Biochemist: The target is a DUF5606 domain-containing protein from Bacteroidales: MFERILTISGKPGLYRLLSQGRNMFIVEAVDATKKRMPVYNSDKVVMLDDIAIYTDTEEIPLREVFAKIQEKEGGVLPFDMKAATPEELVEYFESVMPDYDRERVYLTHIKKIYAWYNILVENGVVDFTQEEVAEEAAE

The starting nanobody, numbered sequentially, is: QVQLVESGGGLVQPGRSLRLSCAASGYIFRINLMAWYRQAPGKQRELVASILGDSKTYYADSVKGRFTISRDNGKNTVYLQMNSLKPEDTAVYYCNVNFRSYWGQGTQVTVSS

Computed backbone of the complex, before any changes:
Amino acid sequence: MFERILTISGKPGLYRLLSQGRNMFIVEAVDATKKRMPVYNSDKVVMLDDIAIYTDTEEIPLREVFAKIQEKEGGVLPFDMKAATPEELVEYFESVMPDYDRERVYLTHIKKIYAWYNILVENGVVDFTQEEVAEEAAE
Amino acid sequence: QVQLVESGGGLVQPGRSLRLSCAASGYIFRINLMAWYRQAPGKQRELVASILGDSKTYYADSVKGRFTISRDNGKNTVYLQMNSLKPEDTAVYYCNVNFRSYWGQGTQVTVSS
Repeated sequence: MFERILTISGKPGLYRLLSQGRNMFIVEAVDATKKRMPVYNSDKVVMLDDIAIYTDTEEIPLREVFAKIQEKEGGVLPFDMKAATPEELVEYFESVMPDYDRERVYLTHIKKIYAWYNILVENGVVDFTQEEVAEEAAE
Repeated sequence: QVQLVESGGGLVQPGRSLRLSCAASGYIFRINLMAWYRQAPGKQRELVASILGDSKTYYADSVKGRFTISRDNGKNTVYLQMNSLKPEDTAVYYCNVNFRSYWGQGTQVTVSS
């Protein structure tokens, strides 16, 4: 499930929060290895469900960006990031996020979004729909 | 402006109970992980209890059977029910959500005769 997906500073790839242990948490690599490892309070961890993408008027949760890509493509992205030009990468992002804030969202961010999306879809994390959650309770 | 406010601490005699609360305000993202930590004077902050999603809980060995973590998604609030308190439980208790690097002021729990 997407709500368990996280990144760890200094470590490549994505991880899935699996369980809790003694004074640490257990995560699993989102790849073919499914390698498990501990994370500690001293590690710099970011849950992907805490990430938002800036637009001209609001912030859009990363989950919603992935949902838009999935709705359009139904699978992995239709291009090779190594072969695509910067202009092609930006054009594709504009097709999904026409209002994105170009002063705060750079090509490096866009490439990371694409890489994360492909990792997730390739490894069976494909449900990006947002159920009614704390957001409605806070209203 | 996401804020986490711990409350419910106090001075109690051994064997008594306290209920800690952590209210999250201004938080617009899903809270997937909640944890309680504590820090006694001169010691490192330690993980006491956590809840992942709605039901996966963990407890440090020193508190198993005495403490219960629970959450109320409708109020965006998490609780720590602390029964059979011991002097060793004396500490400042902090909550944390989704691995955020921010720590509040915490709530002091003092267990003393």

Structural biologist: Every structure and binding outcome here comes from prediction, not measurement.

Biochemist: Is the A35F/Y58N/F99V variant predicted to bind more strongly than the start?

Structural biologist: Binder A35 has no steady contact, Y58 meets target Q20 and G21, and F99 rests on target L17, F25, V45 and M47. No, it is predicted to be far weaker, with no reliable pose. Losing two aromatic rings may strip away packing, but the mutations aren't separated.

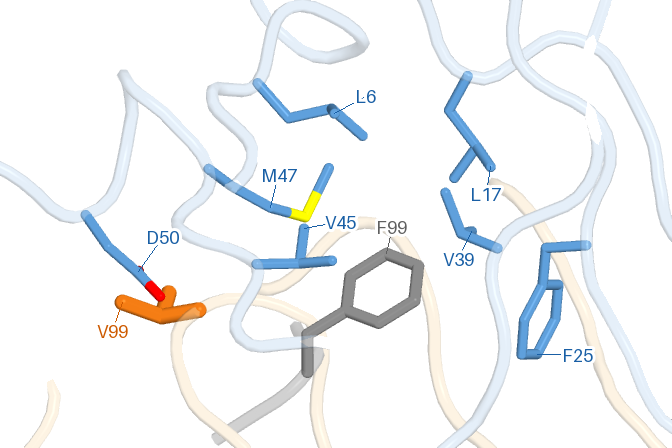
F99V overlaid on the earlier pose near target L17, F25, V45 and M47, with the old side chain gray, the new orange and target residues blue. In every panel, a dashed line is a polar contact in that particular model; the discussion ignores those that don't recur across predictions.

Biochemist: What's N32V/L33D/Y58W likely to do?

Structural biologist: Besides Y58, this replaces binder N32, which hydrogen-bonds to target E3's backbone, and L33, which touches target L17 and F25. It likely diminishes binding greatly, leaving no dependable placement. Aspartate against that hydrophobic pair is one suspect.

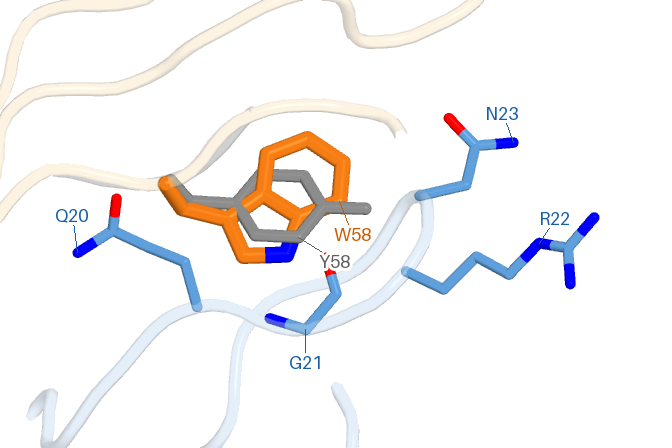
Y58W overlaid on the earlier pose near target Q20 and G21.

Biochemist: Does F29M/S50Q/Y58G tend to improve or spoil predicted binding?

Structural biologist: Binder F29 lies against target D50, A52 and P61, while binder S50 hydrogen-bonds to target Q20, which Y58 also touches. It spoils predicted binding badly, and no clear pose emerges. Glycine removes a ring and glutamine may crowd the serine's site.

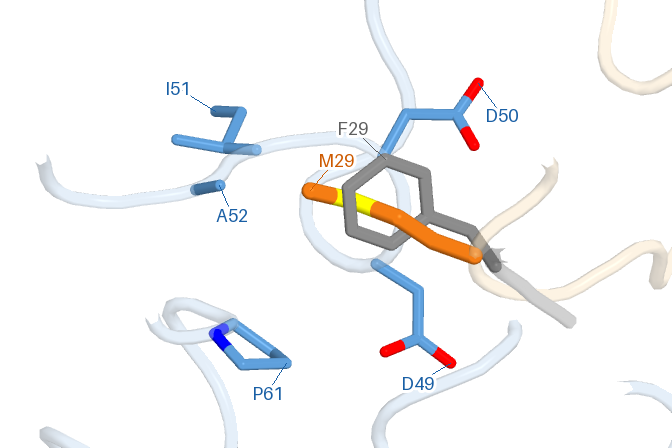
F29M overlaid on the earlier pose near target D50, A52 and P61.

Biochemist: Is R30K/K56R/F99V expected to be stronger than the baseline?

Structural biologist: Binder R30 and K56 sit near like charges, target R63 and R4, and F99 covers the hydrophobic patch. No, it is computed to be much weaker, without a trustworthy pose. Both charges are conserved, so I suspect the short valine.

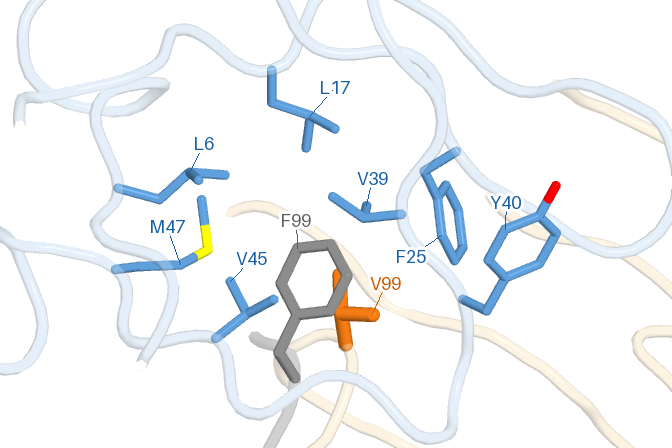
F99V overlaid on the earlier pose near target F25, V45 and M47.

Biochemist: What's N98D likely to do?

Structural biologist: Binder N98 leans on target M47 and D50. Predicted binding falls sharply. The placement is uncertain, but a new carboxylate would plausibly repel target D50.

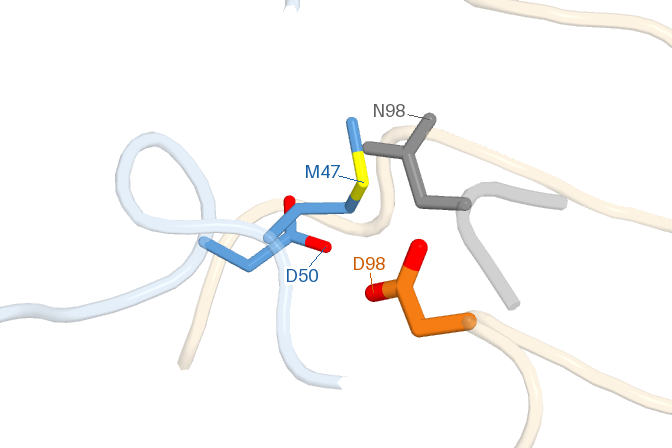
N98D beside target M47 and D50.

Biochemist: Could you tell me whether L33E is expected to help or hurt?

Structural biologist: Binder L33 makes nonpolar contact with target L17 and F25. It is expected to hurt severely, with no convincing complex. As with aspartate earlier, burying a charge there is probably costly.

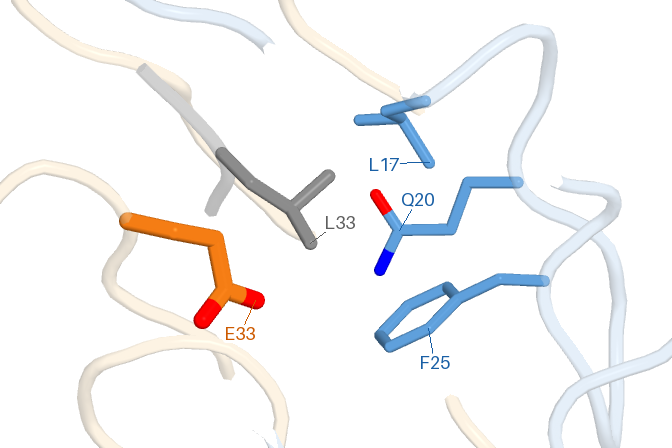
L33E beside target L17, Q20 and F25.

Biochemist: Is Y58F a stronger binder in the predictions?

Structural biologist: Binder Y58 touches target Q20 and G21, hydrogen-bonding to the latter's backbone. Yes, it is predicted to be far stronger and becomes the baseline. F58 lies against target S19 and Q20, while binder L47 gains packing and S50 a backbone hydrogen bond with Q20. A few contacts disappear, but dropping the hydroxyl may let this face settle more snugly.

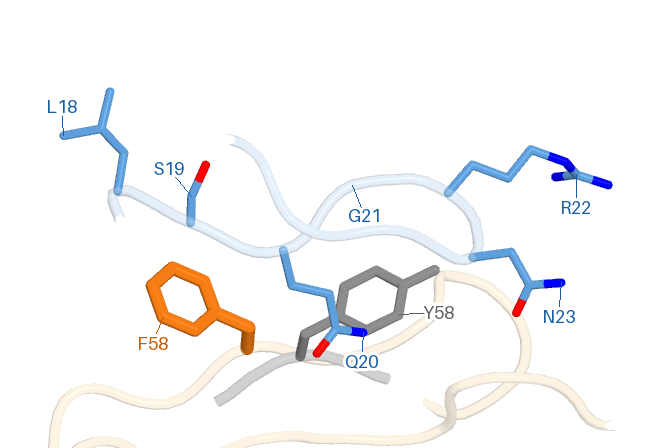
Y58F beside target S19, Q20 and G21.

Biochemist: What's F29S/F58Y/F99L likely to do?

Structural biologist: Binder F29 covers target A52 and P61, F58 covers target S19 and Q20, and F99 spans the hydrophobic patch. It likely diminishes binding. The pose shifts: binder S29 and Y58 hydrogen-bond to the backbones of target D49 and R22, and L99 reaches only target F25 and V45. Restoring the hydroxyl probably contributes.

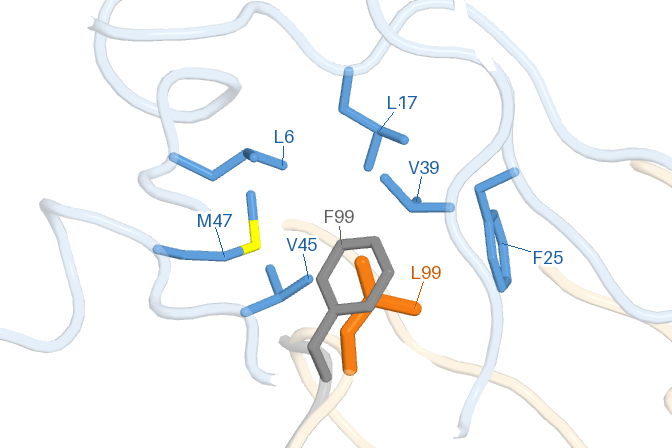
F99L near target L17, F25, V45 and M47.

Biochemist: Does N32L tend to improve or spoil modelled binding?

Structural biologist: Binder N32 now hydrogen-bonds to target D49 and the E3 backbone, and touches target M47. Modelled binding suffers greatly, and the pose is unresolved. Leucine's side chain cannot make those bonds, which may matter in this background.

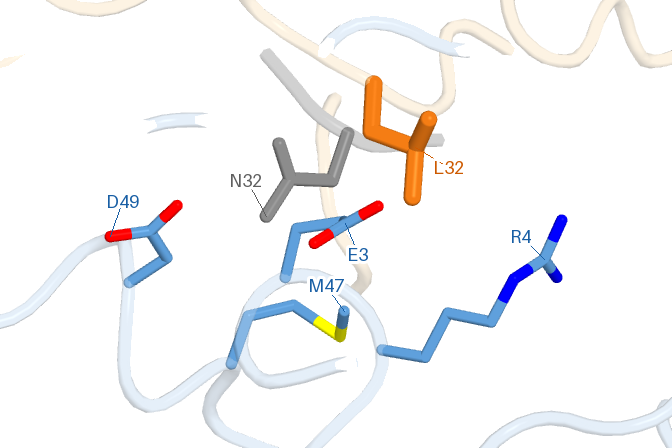
N32L beside target E3, M47 and D49.

Biochemist: Is Y27M/F29Y/L52D predicted to beat the baseline?

Structural biologist: Binder Y27 hydrogen-bonds to target D50, F29 meets target A52 and P61, and L52 touches target L17. No, it is predicted to be far weaker and cannot be placed reliably. Aspartate against that leucine looks unfavorable, though any of the three could contribute.

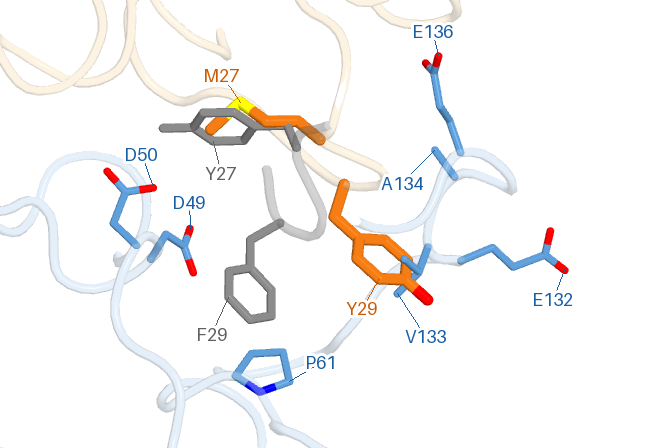
F29Y and Y27M overlaid on the earlier pose near target D49, D50 and P61.

Biochemist: What's R30I/F58W/N98V likely to do?

Structural biologist: Binder R30 is near target R63, F58 sits on target S19 and Q20, and N98 hydrogen-bonds to target D50. Expected binding drops steeply, with no settled pose. Valine forfeits that bond, and tryptophan may be too bulky.

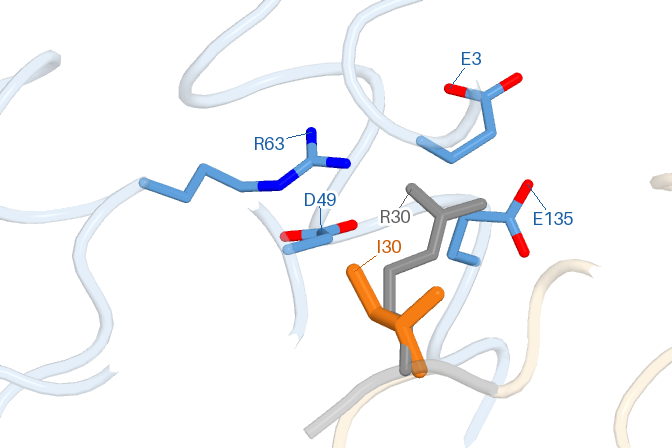
R30I near target E3, D49 and R63.

Biochemist: Is K56R alone expected to improve or spoil binding?

Structural biologist: Binder K56 only grazes target R4. The mutation is expected to spoil it. R56 comes close to that arginine, suggesting charge repulsion.

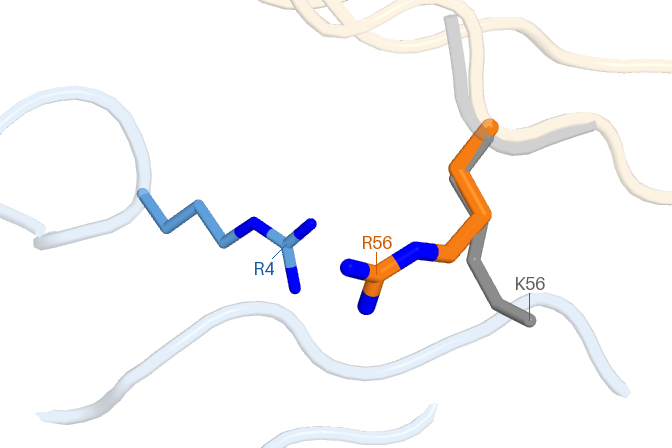
K56R beside target R4.

Biochemist: Is M34V/L52F/F99L modelled as a stronger binder?

Structural biologist: Binder M34 has no consistent contact, L52 touches target L17, and F99 spans target L6, L17, F25, V45 and M47. Yes, it is modelled as stronger, and all three carry forward. F52 reaches target R4, L17, L18, S19 and F25, L99 keeps target F25 and V45, and V34 stays uninvolved. Binder R30 gains a salt bridge to target D49. The new ring may offset the lost one, though no variant isolates it.

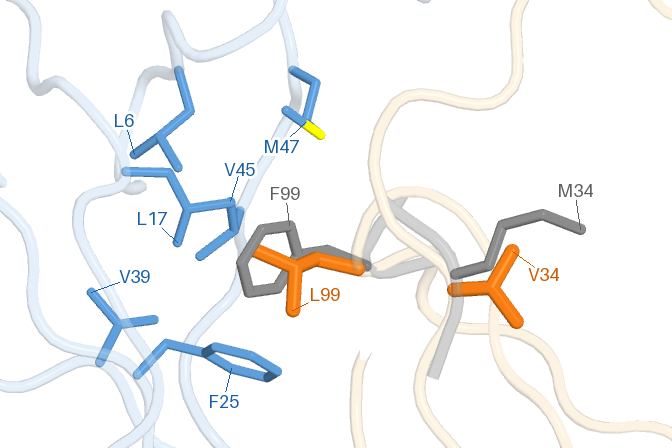
F99L and M34V with target L17, F25, V45 and M47.

Biochemist: What's N32L/L33I/K56T likely to do?

Structural biologist: Binder N32 still bonds to target E3 and D49, L33 meets target L17 and F25, and K56 brushes target R4. It likely enhances binding, and becomes the baseline. L32 nestles against target E3, M47, D49 and D50, binder I33 and L99 both gain target M47, and T56 hardly reaches target R4. Since N32L alone fared badly, its effect seems to depend on other mutations, perhaps through repacking around target M47.

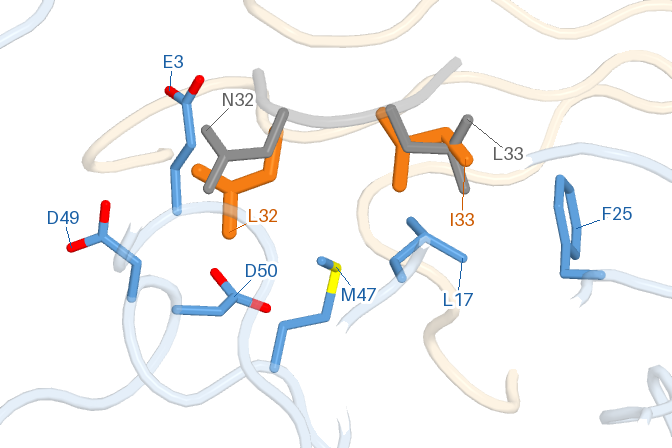
N32L and L33I near target E3, F25, M47 and D49.

Biochemist: Does D54S tend to improve or spoil predicted binding?

Structural biologist: Binder D54 now forms a salt bridge with target R4. Predicted binding is far worse, so aspartate stays. S54 has no steady contact, the pose shifts, and binder L32 and I33 lose target D50 and M47, respectively. The bridge may hold the wider interface in register.

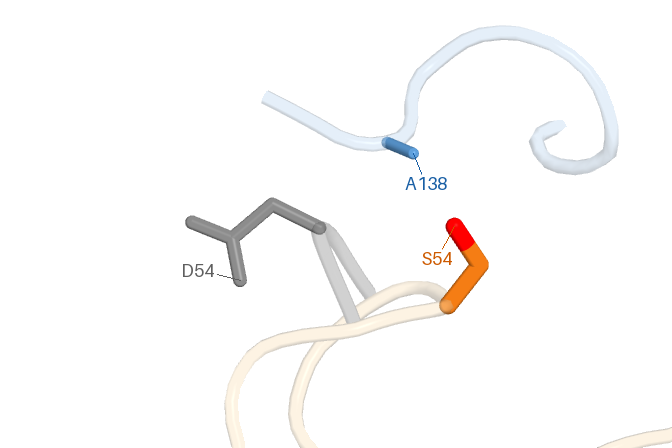
D54S, with the old binder overlaid on the new pose and target A138 drawn.

Biochemist: Which design is best overall?

Structural biologist: The one carrying N32L/L33I/M34V/L52F/K56T/Y58F/F99L, predicted to bind far better than the start: QVQLVESGGGLVQPGRSLRLSCAASGYIFRILIVAWYRQAPGKQRELVASIFGDSTTFYADSVKGRFTISRDNGKNTVYLQMNSLKPEDTAVYYCNVNLRSYWGQGTQVTVSS

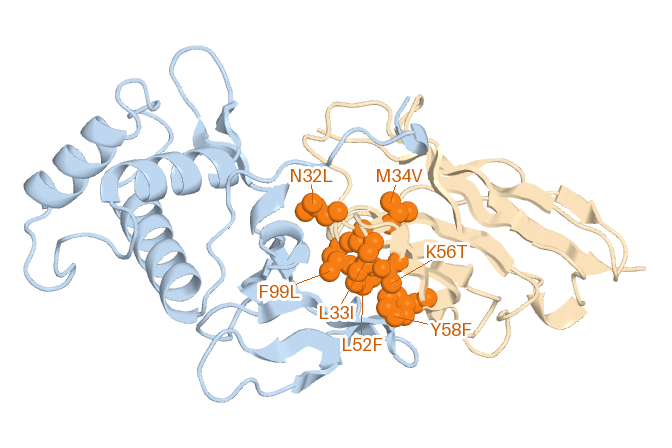
The final complex, with the target pale blue, the binder pale orange and side chains changed from the start as orange spheres.

Biochemist: What does this target want from a binder?

Structural biologist: The predictions favor a nonpolar center, with binder I33, F52 and L99 covering target L17, F25, V45 and M47 between them. The clearest gain is phenylalanine at binder 58, joining L47 and S50 around target Q20. Binder F29 covers target A52 and P61, while leucine at binder 32 is favored only alongside other changes.

Around that center they favor complementary polar groups: binder D54 with target R4, binder R30 with target E3 and D49, and binder N98 and R100 with target D50. On the binder, they disfavor acids at 33 and 98, arginine at 56 and losing the aspartate at 54. Valine at 99 and tryptophan at 58 also look unpromising, though both appear only in combinations.